Q: The target is a bacterial VRR-NUC domain-containing protein.

Target sequence: MIESDFTRAVHKKIPATVRKWKINDNFFGGVSDAFYRRLDGVGSPTWVEYKYIKALPKRESTLIVPKLSAQQRVWLEEAEAAGEKAFVIVGYKSKGVVYALDELDGITCEEFQKRLQSYQQLADVITASVQM

Starting minibinder sequence: SKKKKRLKEEIEELKAQAAAALAAGDPDATLAYWWRILRAKHELQPDDDAGWTLPTKAEFIDITSAVGERRFA

A model of the two together, with the target as the first chain:
Amino acid sequence: MIESDFTRAVHKKIPATVRKWKINDNFFGGVSDAFYRRLDGVGSPTWVEYKYIKALPKRESTLIVPKLSAQQRVWLEEAEAAGEKAFVIVGYKSKGVVYALDELDGITCEEFQKRLQSYQQLADVITASVQM
Amino acid sequence: SKKKKRLKEEIEELKAQAAAALAAGDPDATLAYWWRILRAKHELQPDDDAGWTLPTKAEFIDITSAVGERRFA
């Protein structure tokens, strides 16, 4: 499974009332993979950067740090400062963990495993985020 | 099909044109080429399993103009 397969599986669980826009080219540098908003345009949008890891570190105390470029991190921070929502989703197998921007320096492998959510749970997080 | 082959060739040409416009410091042309790339990619594969949508041209310009003001200004 690769990042695009993981993202596709999450999106299948997001209702049709949410606009799902993929930015296929990183032309601006750092623009997030995914943009979500209500189809009716009400509220503010959500930006999500997807990452995928194939293996966990051996030690449970090892930090799992999403590998974002400086430009990707700046994009998410600017969106949040502008009043939009922004977070990172790190996939592992058929599950994933939502990282807030203040968690991007890493969470332990132990906590990562405790926080793993299903595709449906991840889709619900995204869907709820665009309601605000 | 011949239509899909033409779309793939068009996308590669548009990418080259967008890169040239960016190098020339022409953000309006760059954004126009990027919009055409997104539209062509959607025509090539309009229904994928992920449920991605094509934004309207106005939505695209609105979102990317805010980014453009920070990146091209």
């Amino acid at each position: 499974m690769i990042e695009s397969d993981f993202t596709r599986a999450v999106h299948k669980k997001i209702p049709a009332t949410v606009r799902k826009w993929k930015i296929n080219d990183n032309f601006f540098g750092g623009v997030s993979d995914a943009f979500y908003r209500r189809l009716d345009g009400v509220g503010s949008p959500t930006w999500v950067e997807y990452k995928y890891i194939k293996a966990l570190p051996k030690r449970e105390s090892t930090l799992i740090v999403p590998k974002l470029s400086a430009q990707q991190r700046v994009w998410l921070e600017e969106a949040e400062a502008a009043g939009e929502k922004a977070f990172v989703i790190v996939g592992y197998k058929s599950k994933g963990v939502v990282y807030a921007l203040d968690e991007l320096d890493g969470i332990t492998c132990e906590e990562f495993q405790k926080r793993l959510q299903s595709y449906q749970q991840l889709a619900d997080v995204i869907t709820a985020s665009v309601q605000m | 099909s011949k239509k899909k082959k033409r779309l793939k060739e068009e996308i590669e040409e548009l990418k080259a044109q967008a890169a040239a416009a960016l190098a020339a410091g022409d953000p309006d042309a760059t954004l126009a080429y990027w919009w055409r790339i997104l539209r062509a990619k959607h025509e090539l594969q309009p229904d994928d399993d992920a449920g991605w949508t094509l934004p309207t041209k106005a939505e695209f310009i609105d979102i990317t103009s805010a980014v453009g003001e920070r990146r091209f200004a």

All structures and binding outcomes here are computed predictions, not measurements.

What does E59->K + F72->I do to the starting binder?

A: It is predicted to impair binding. The pair reverses a charge in binder helix 3 and removes an aromatic ring near the C-terminus. Neither version can be placed reliably on the target, so contacts cannot explain the difference. The start remains the reference, the best design so far.

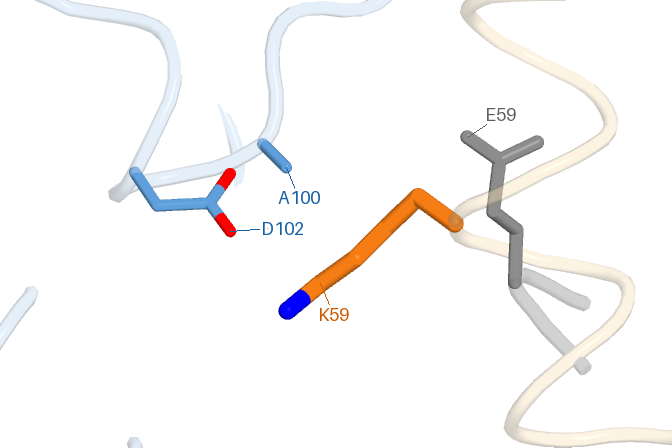
Binder E59->K is overlaid near target A100 and D102, with the old side chain gray, the new one orange and target residues blue. Only one of the repeated predictions is pictured each time, with dashes for its possible hydrogen bonds; the text goes by what most predictions agree on, which may be fewer bonds.

Q: What about D49->Y + A66->R + A73->Q?

A: This design is predicted to improve binding and becomes the reference. It has a defined pose, in which binder Y49 lies against target K22 and hydrogen-bonds to target N24, while binder R66 forms a salt bridge with target E84. Binder Q73 finds no lasting partner. The tyrosine and arginine are the likelier contributors, though all three loop substitutions arrive together.

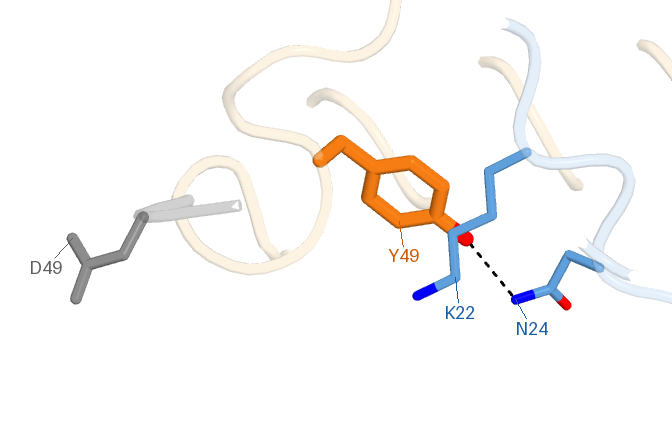
Binder D49->Y is overlaid beside target K22 and N24.

Q: How does adding Q45->E + T53->Q + I63->V fare?

A: Binding is predicted to improve, and all three carry forward. In helix 3, binder V63 keeps the isoleucine's contacts with target W21 and F35 and adds W47, so the smaller side chain may fit this aromatic cluster better. Binder position 53 retains its backbone pairing with target K20, while its other hydrogen bond moves from target W21 to the K20 backbone. Binder position 45 makes no steady contact either way.

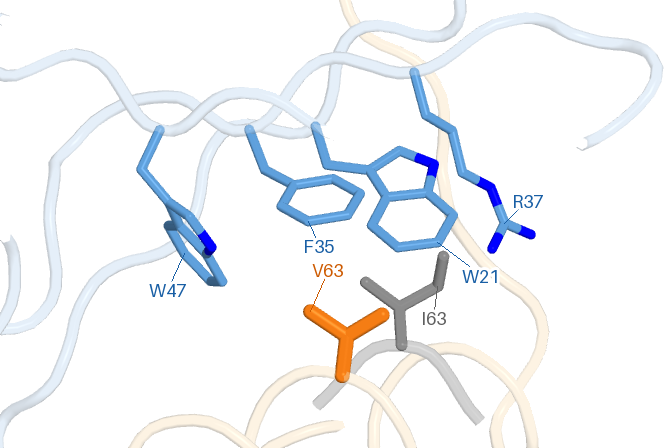
Binder I63->V is shown with target W21, F35, R37 and W47.

Q: And W34->Y + V63->I + F72->L?

A: These are predicted to impair binding, so the reference stays. In helix 2, binder W34 touches target I23, D25 and F28 and hydrogen-bonds to the N24 backbone, whereas tyrosine reaches only target F27. Binder L72 loses the phenylalanine's contact with target F28, and binder I63 has the same partners as valine. The two aromatic replacements therefore look more costly.

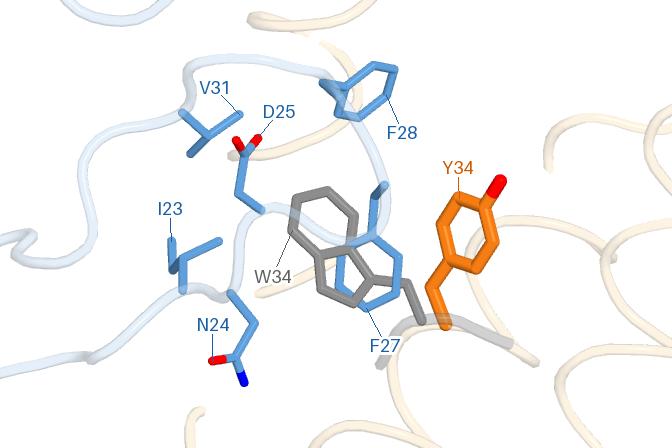
Binder W34->Y is shown with target I23, N24, D25, F27 and F28.

Q: What happens with Q53->D + E69->R?

A: The pair is predicted to impair binding severely and is dropped. In the reference, binder Q53 hydrogen-bonds to the backbone of target K20, and binder E69 has no regular partner. The variant has no reliable pose. Aspartate may disturb the pairing with that target strand, but the charge reversal could also matter.

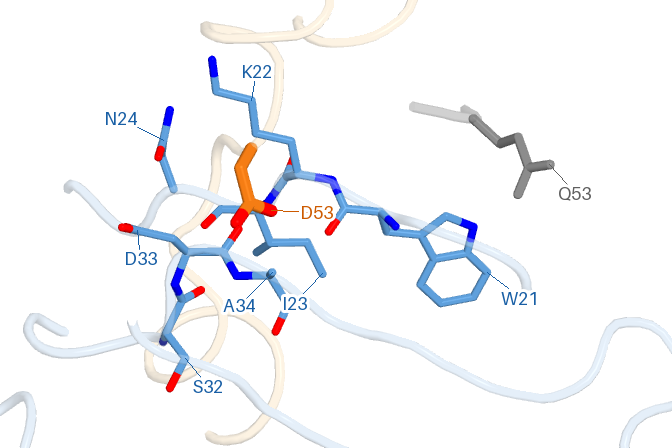
Binder Q53->D is overlaid on the reference pose, with target W21, K22, I23 and N24 drawn.

Q: How about D48->L + L54->Q + E59->N?

A: A large impairment of binding is predicted, leaving the reference unchanged. Beforehand, binder D48 grazes target K22, while binder L54 brushes target W21 and binder E59 rests against it. Afterward, the binder's placement is uncertain. Changing two neighbors of the same tryptophan may be harmful, but no substitution can be singled out.

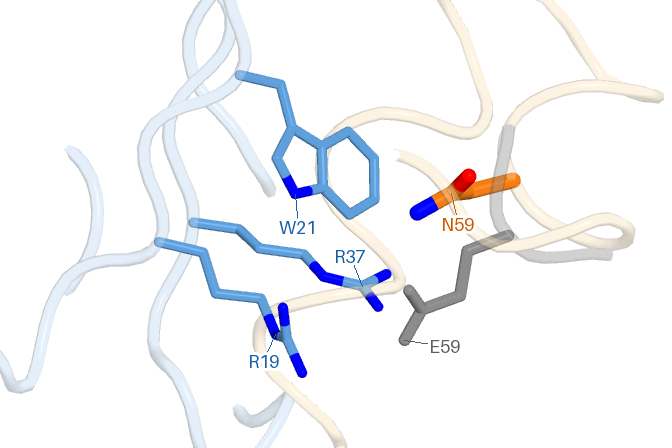
Binder E59->N is overlaid on the reference pose near target R19, W21 and R37.

Q: What does D48->E + Y49->D + F72->L give?

A: It is predicted to impair binding sharply and is not kept. In the reference, binder Y49 and, faintly, D48 touch target K22, and binder F72 meets target F28. The variant loses both rings and has no dependable pose. Acidic residues might seem suited to a lysine, but a ring against its hydrocarbon stem may serve better here.

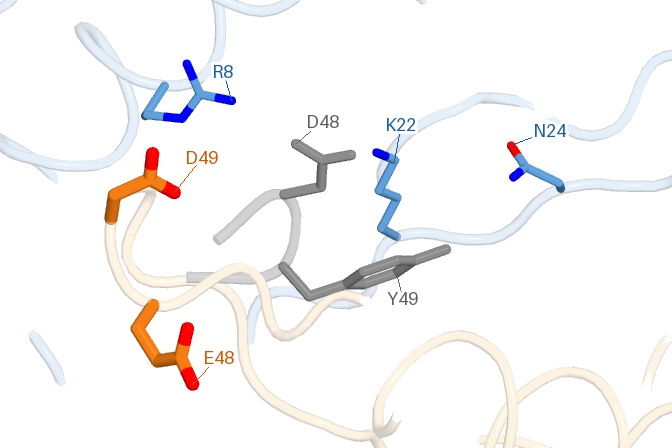
Binder D48->E + Y49->D is overlaid on the reference pose near target R8, K22 and N24.

Q: And L22->E + D47->H + Q53->Y?

A: The prediction is impaired binding, so the reference holds. Binder Y53 keeps the backbone pairing with target K20, leans on target R19 and W21, and hydrogen-bonds to R19. However, the glutamine's extra bond to K20 disappears, and binder E22 in helix 1 gives up the leucine's contact with target F28. Binder position 47 still only skims target R8. Elsewhere, binder T64 gains target F28, but binder A18 and W34 lose contacts, and the losses may outweigh the gains.

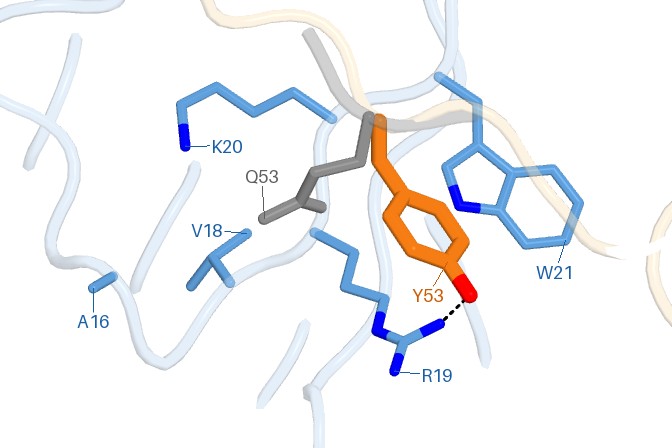
Binder Q53->Y is shown with target R19, K20 and W21.

Q: What is the outcome for W34->A + Y49->I?

A: Binding is predicted to be greatly impaired, and neither substitution is retained. Alanine cannot span target I23, D25 and F28 as binder W34 does, and isoleucine replaces the flat ring lying on target K22. The variant cannot be placed with confidence, so lost aromatic packing is only a likely explanation.

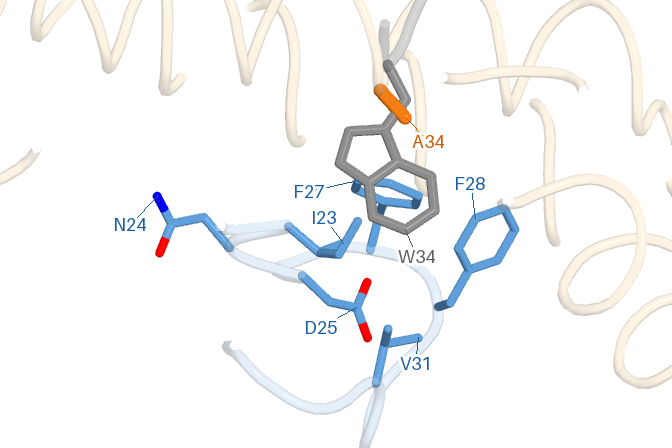
Binder W34->A is shown with target I23, N24, D25, F27 and F28.

Q: How does E13->A + R70->D compare?

A: It is predicted to improve binding greatly and becomes the reference. Direct contacts explain little: binder position 13 in helix 1 has no steady partner before or after, and binder D70 gains only a glancing contact with target Q71. The pose shifts, however. Binder L38 now meets target F27, and binder K41 forms a salt bridge with target D25, while binder A18 leaves target F27 and binder W34 leaves target I23 and D25. The benefit may come from this reseating of helix 2.

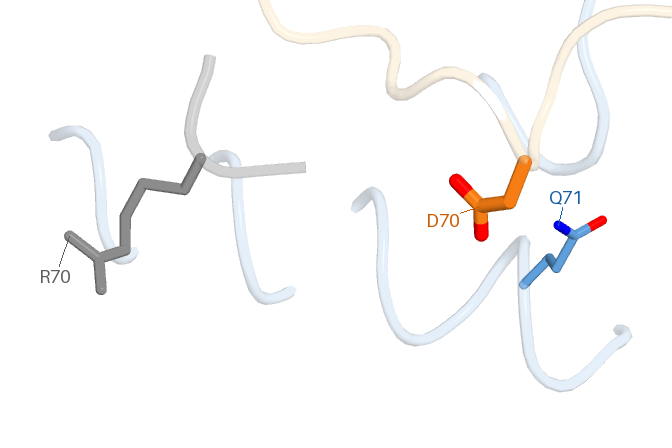
Binder R70->D is overlaid beside target Q71.

Q: From there, what about L31->F + W34->K + Q53->E?

A: This combination is predicted to impair binding and is set aside. Binder E53 adds salt bridges with target R19 and K20, binder F31 still touches target F28, and binder K34 keeps target F27 and F28 while bonding to the F27 backbone. Yet binder K41 loses target F27, and binder Y49 no longer rests on target D25. Lysine may cover the phenylalanines less well than tryptophan, though the contacts give no clear cause.

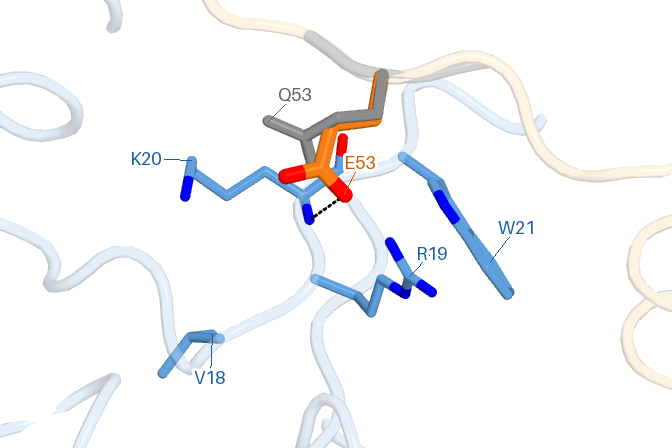
Binder Q53->E is shown with target V18, R19, K20 and W21.

Q: And A40->I + Q53->D?

A: Impaired binding is predicted, and the reference stands. Binder position 40 in helix 2 has no lasting target contact in either form. Binder D53 preserves both hydrogen bonds to the target K20 backbone, but lies against target R19 instead of K20. Glutamine may simply fit this strand edge better.

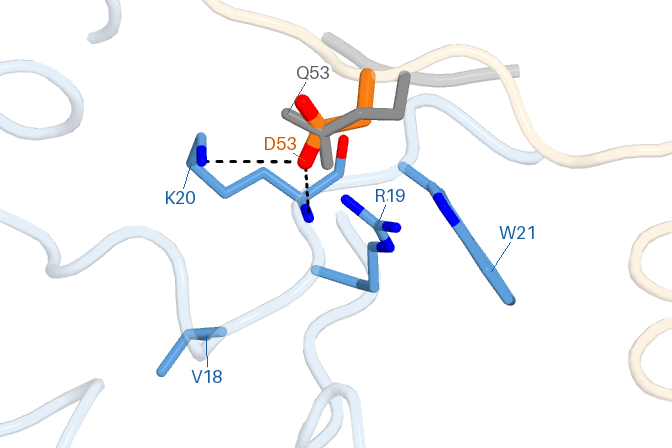
Binder Q53->D is shown beside target V18, R19, K20 and W21.

Q: What if the set is D28->S + H42->Q + Q53->D?

A: That is predicted to impair binding heavily, so it is not carried forward. Binder D53 behaves as in the previous design, and binder positions 28 and 42 have no steady partners before or after. Even so, binder L31 loses target F28 and binder L38 loses target F27. The two helix 2 substitutions may indirectly alter how that helix sits.

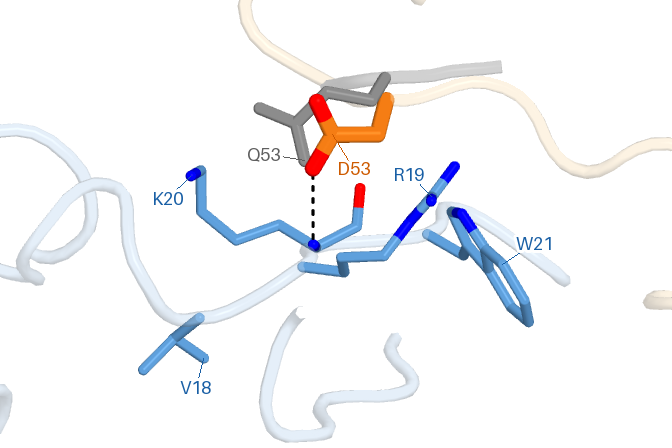
Binder Q53->D is drawn with target residues V18 through W21.

Q: What comes of L31->V + R71->M?

A: The pair is predicted to impair binding strongly and is discarded. The shorter binder V31 no longer reaches target F28. Binder R71 lies along target F28, G29 and W75 and hydrogen-bonds to the backbones of target G29 and Q71, whereas methionine keeps only the backbone pairing with G29. It lacks arginine's flat, hydrogen-donating guanidinium group, so both substitutions plausibly contribute.

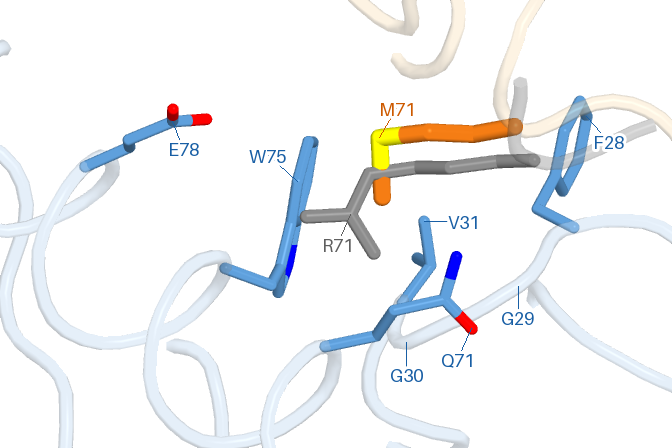
Binder R71->M is shown with target F28, G29, Q71 and W75.

Q: How about P55->L + V67->Y?

A: Predicted binding is severely impaired, and the reference is kept. Binder P55 sits against target W21, and binder V67 against target F28 and W75. The variant has no trustworthy pose. Removing proline may loosen the loop, and tyrosine may be too bulky for the valine's space.

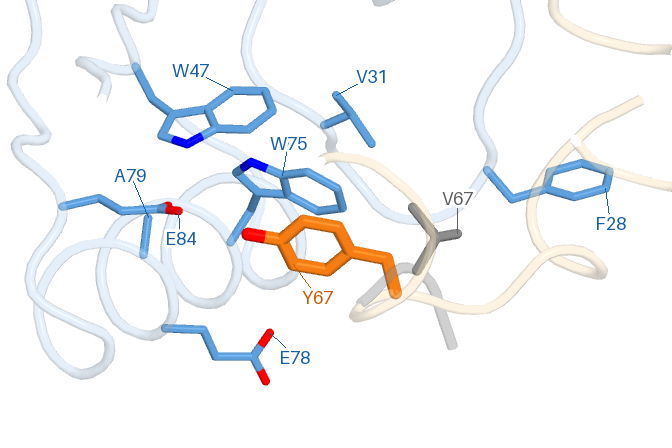
Binder V67->Y is shown with target F28, V31, W47 and W75.

Q: And Q53->D + V63->T?

A: This design is predicted to impair binding by a wide margin and is not adopted. Binder V63 contacts target W21, I23, F35 and W47, but threonine retains only W21 and F35. Binder D53 again leans toward target R19. The pose also shifts, separating binder L38 from target F27 and binder K41 from target D25. Threonine resembles valine in shape, but its hydroxyl probably suits this nonpolar patch poorly.

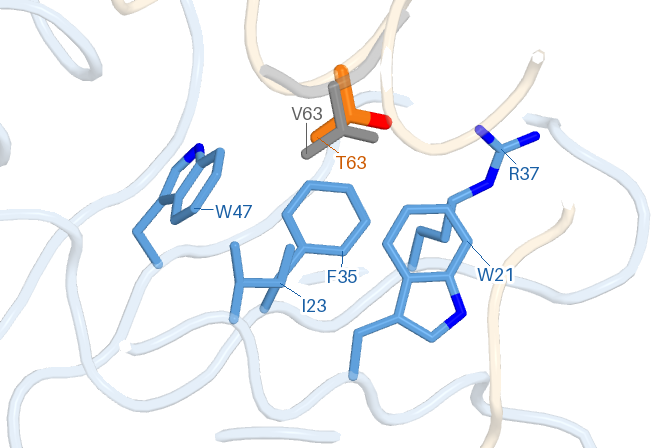
Binder V63->T is shown with target W21, I23, F35, R37 and W47.

Q: What does D28->E + V63->T do?

A: It too is predicted to impair binding greatly, so the reference is unchanged. Binder position 28 still has no steady partner. Binder T63 keeps target W47 this time but again loses I23, and the same binder L38 and K41 contacts vanish, although helix 1 now touches target F27 and F28. Two large setbacks sharing threonine suggest that polarity is unwelcome here, though neither isolates it.

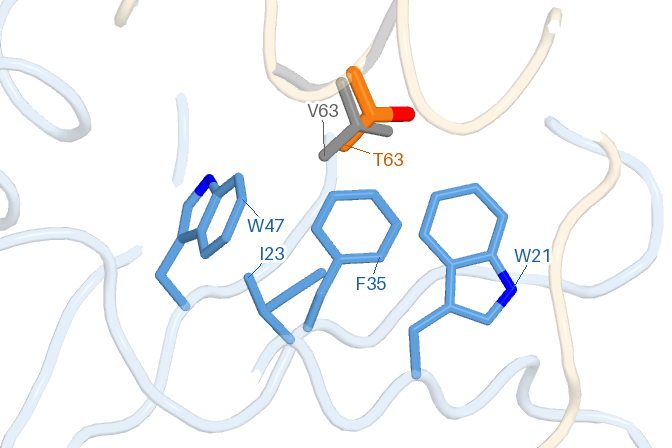
Binder V63->T is drawn among target W21, I23, F35 and W47.

Q: How does Y49->E + F60->L + R71->L fare?

A: Binding is predicted to be greatly impaired, and these are not kept. In the reference, binder Y49 lies on target K22 and D25 and hydrogen-bonds to D25, binder F60 in helix 3 bridges target I23 and F28, and binder R71 engages target F28, G29, Q71 and W75. The variant lacks a reliable pose. Glutamate may repel target D25, and the leucines supply neither a ring nor side-chain hydrogen bonds.

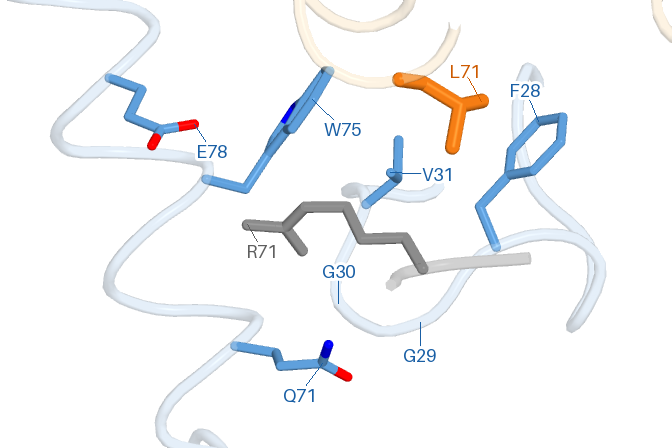
Binder R71->L is overlaid on the reference pose near target F28, G29, Q71 and W75.

Q: Which design ranks best overall?

A: The one carrying E13->A + Q45->E + D49->Y + T53->Q + I63->V + A66->R + R70->D + A73->Q. Together these are predicted to improve binding greatly over the start, with a confidently modelled interface.

Its sequence: SKKKKRLKEEIEALKAQAAAALAAGDPDATLAYWWRILRAKHELEPDDYAGWQLPTKAEFIDVTSRVGEDRFQ

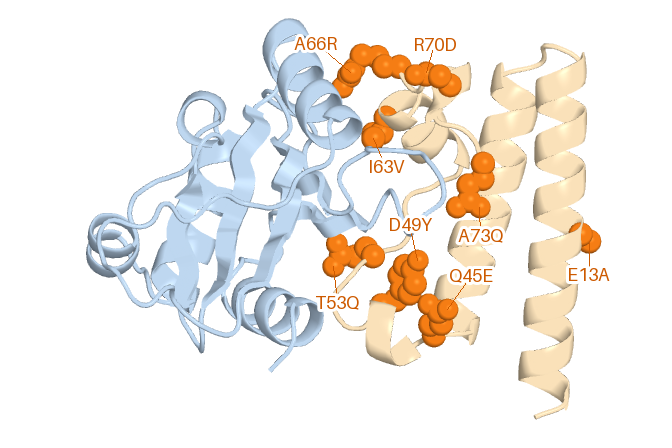
The whole final complex shows the target in pale blue and the binder in pale orange, with side chains that differ from the start as orange spheres.

Q: What does this target want from a binder?

A: The predictions favor nonpolar cover for two aromatic patches. Target F27 and F28 are covered by binder L31, W34, I37, L38, F60, V67 and F72. Target W21, I23, F35 and W47 take a compact hydrophobic residue, binder V63, with binder W52, P55 and E59 also surrounding target W21.

Around these patches, they favor glutamine at binder 53 along the target K20 backbone and tyrosine at binder 49 against target K22 and D25. Positive side chains suit binder 41 and 66, opposite target D25 and E84 respectively, and arginine suits binder 71 beside target G29 and W75. Binder A13 and D70 are favored as a pair despite little direct contact.

Because the substitutions come in groups, the cautions are inferences. The predictions disfavor threonine at binder 63, acids or tyrosine at 53, a bulky ring at 67, nonpolar replacements for R71, and giving up binder W34, Y49 or F72. They also warn against chasing a new salt bridge or hydrogen bond while disturbing the packing around target F27 and F28.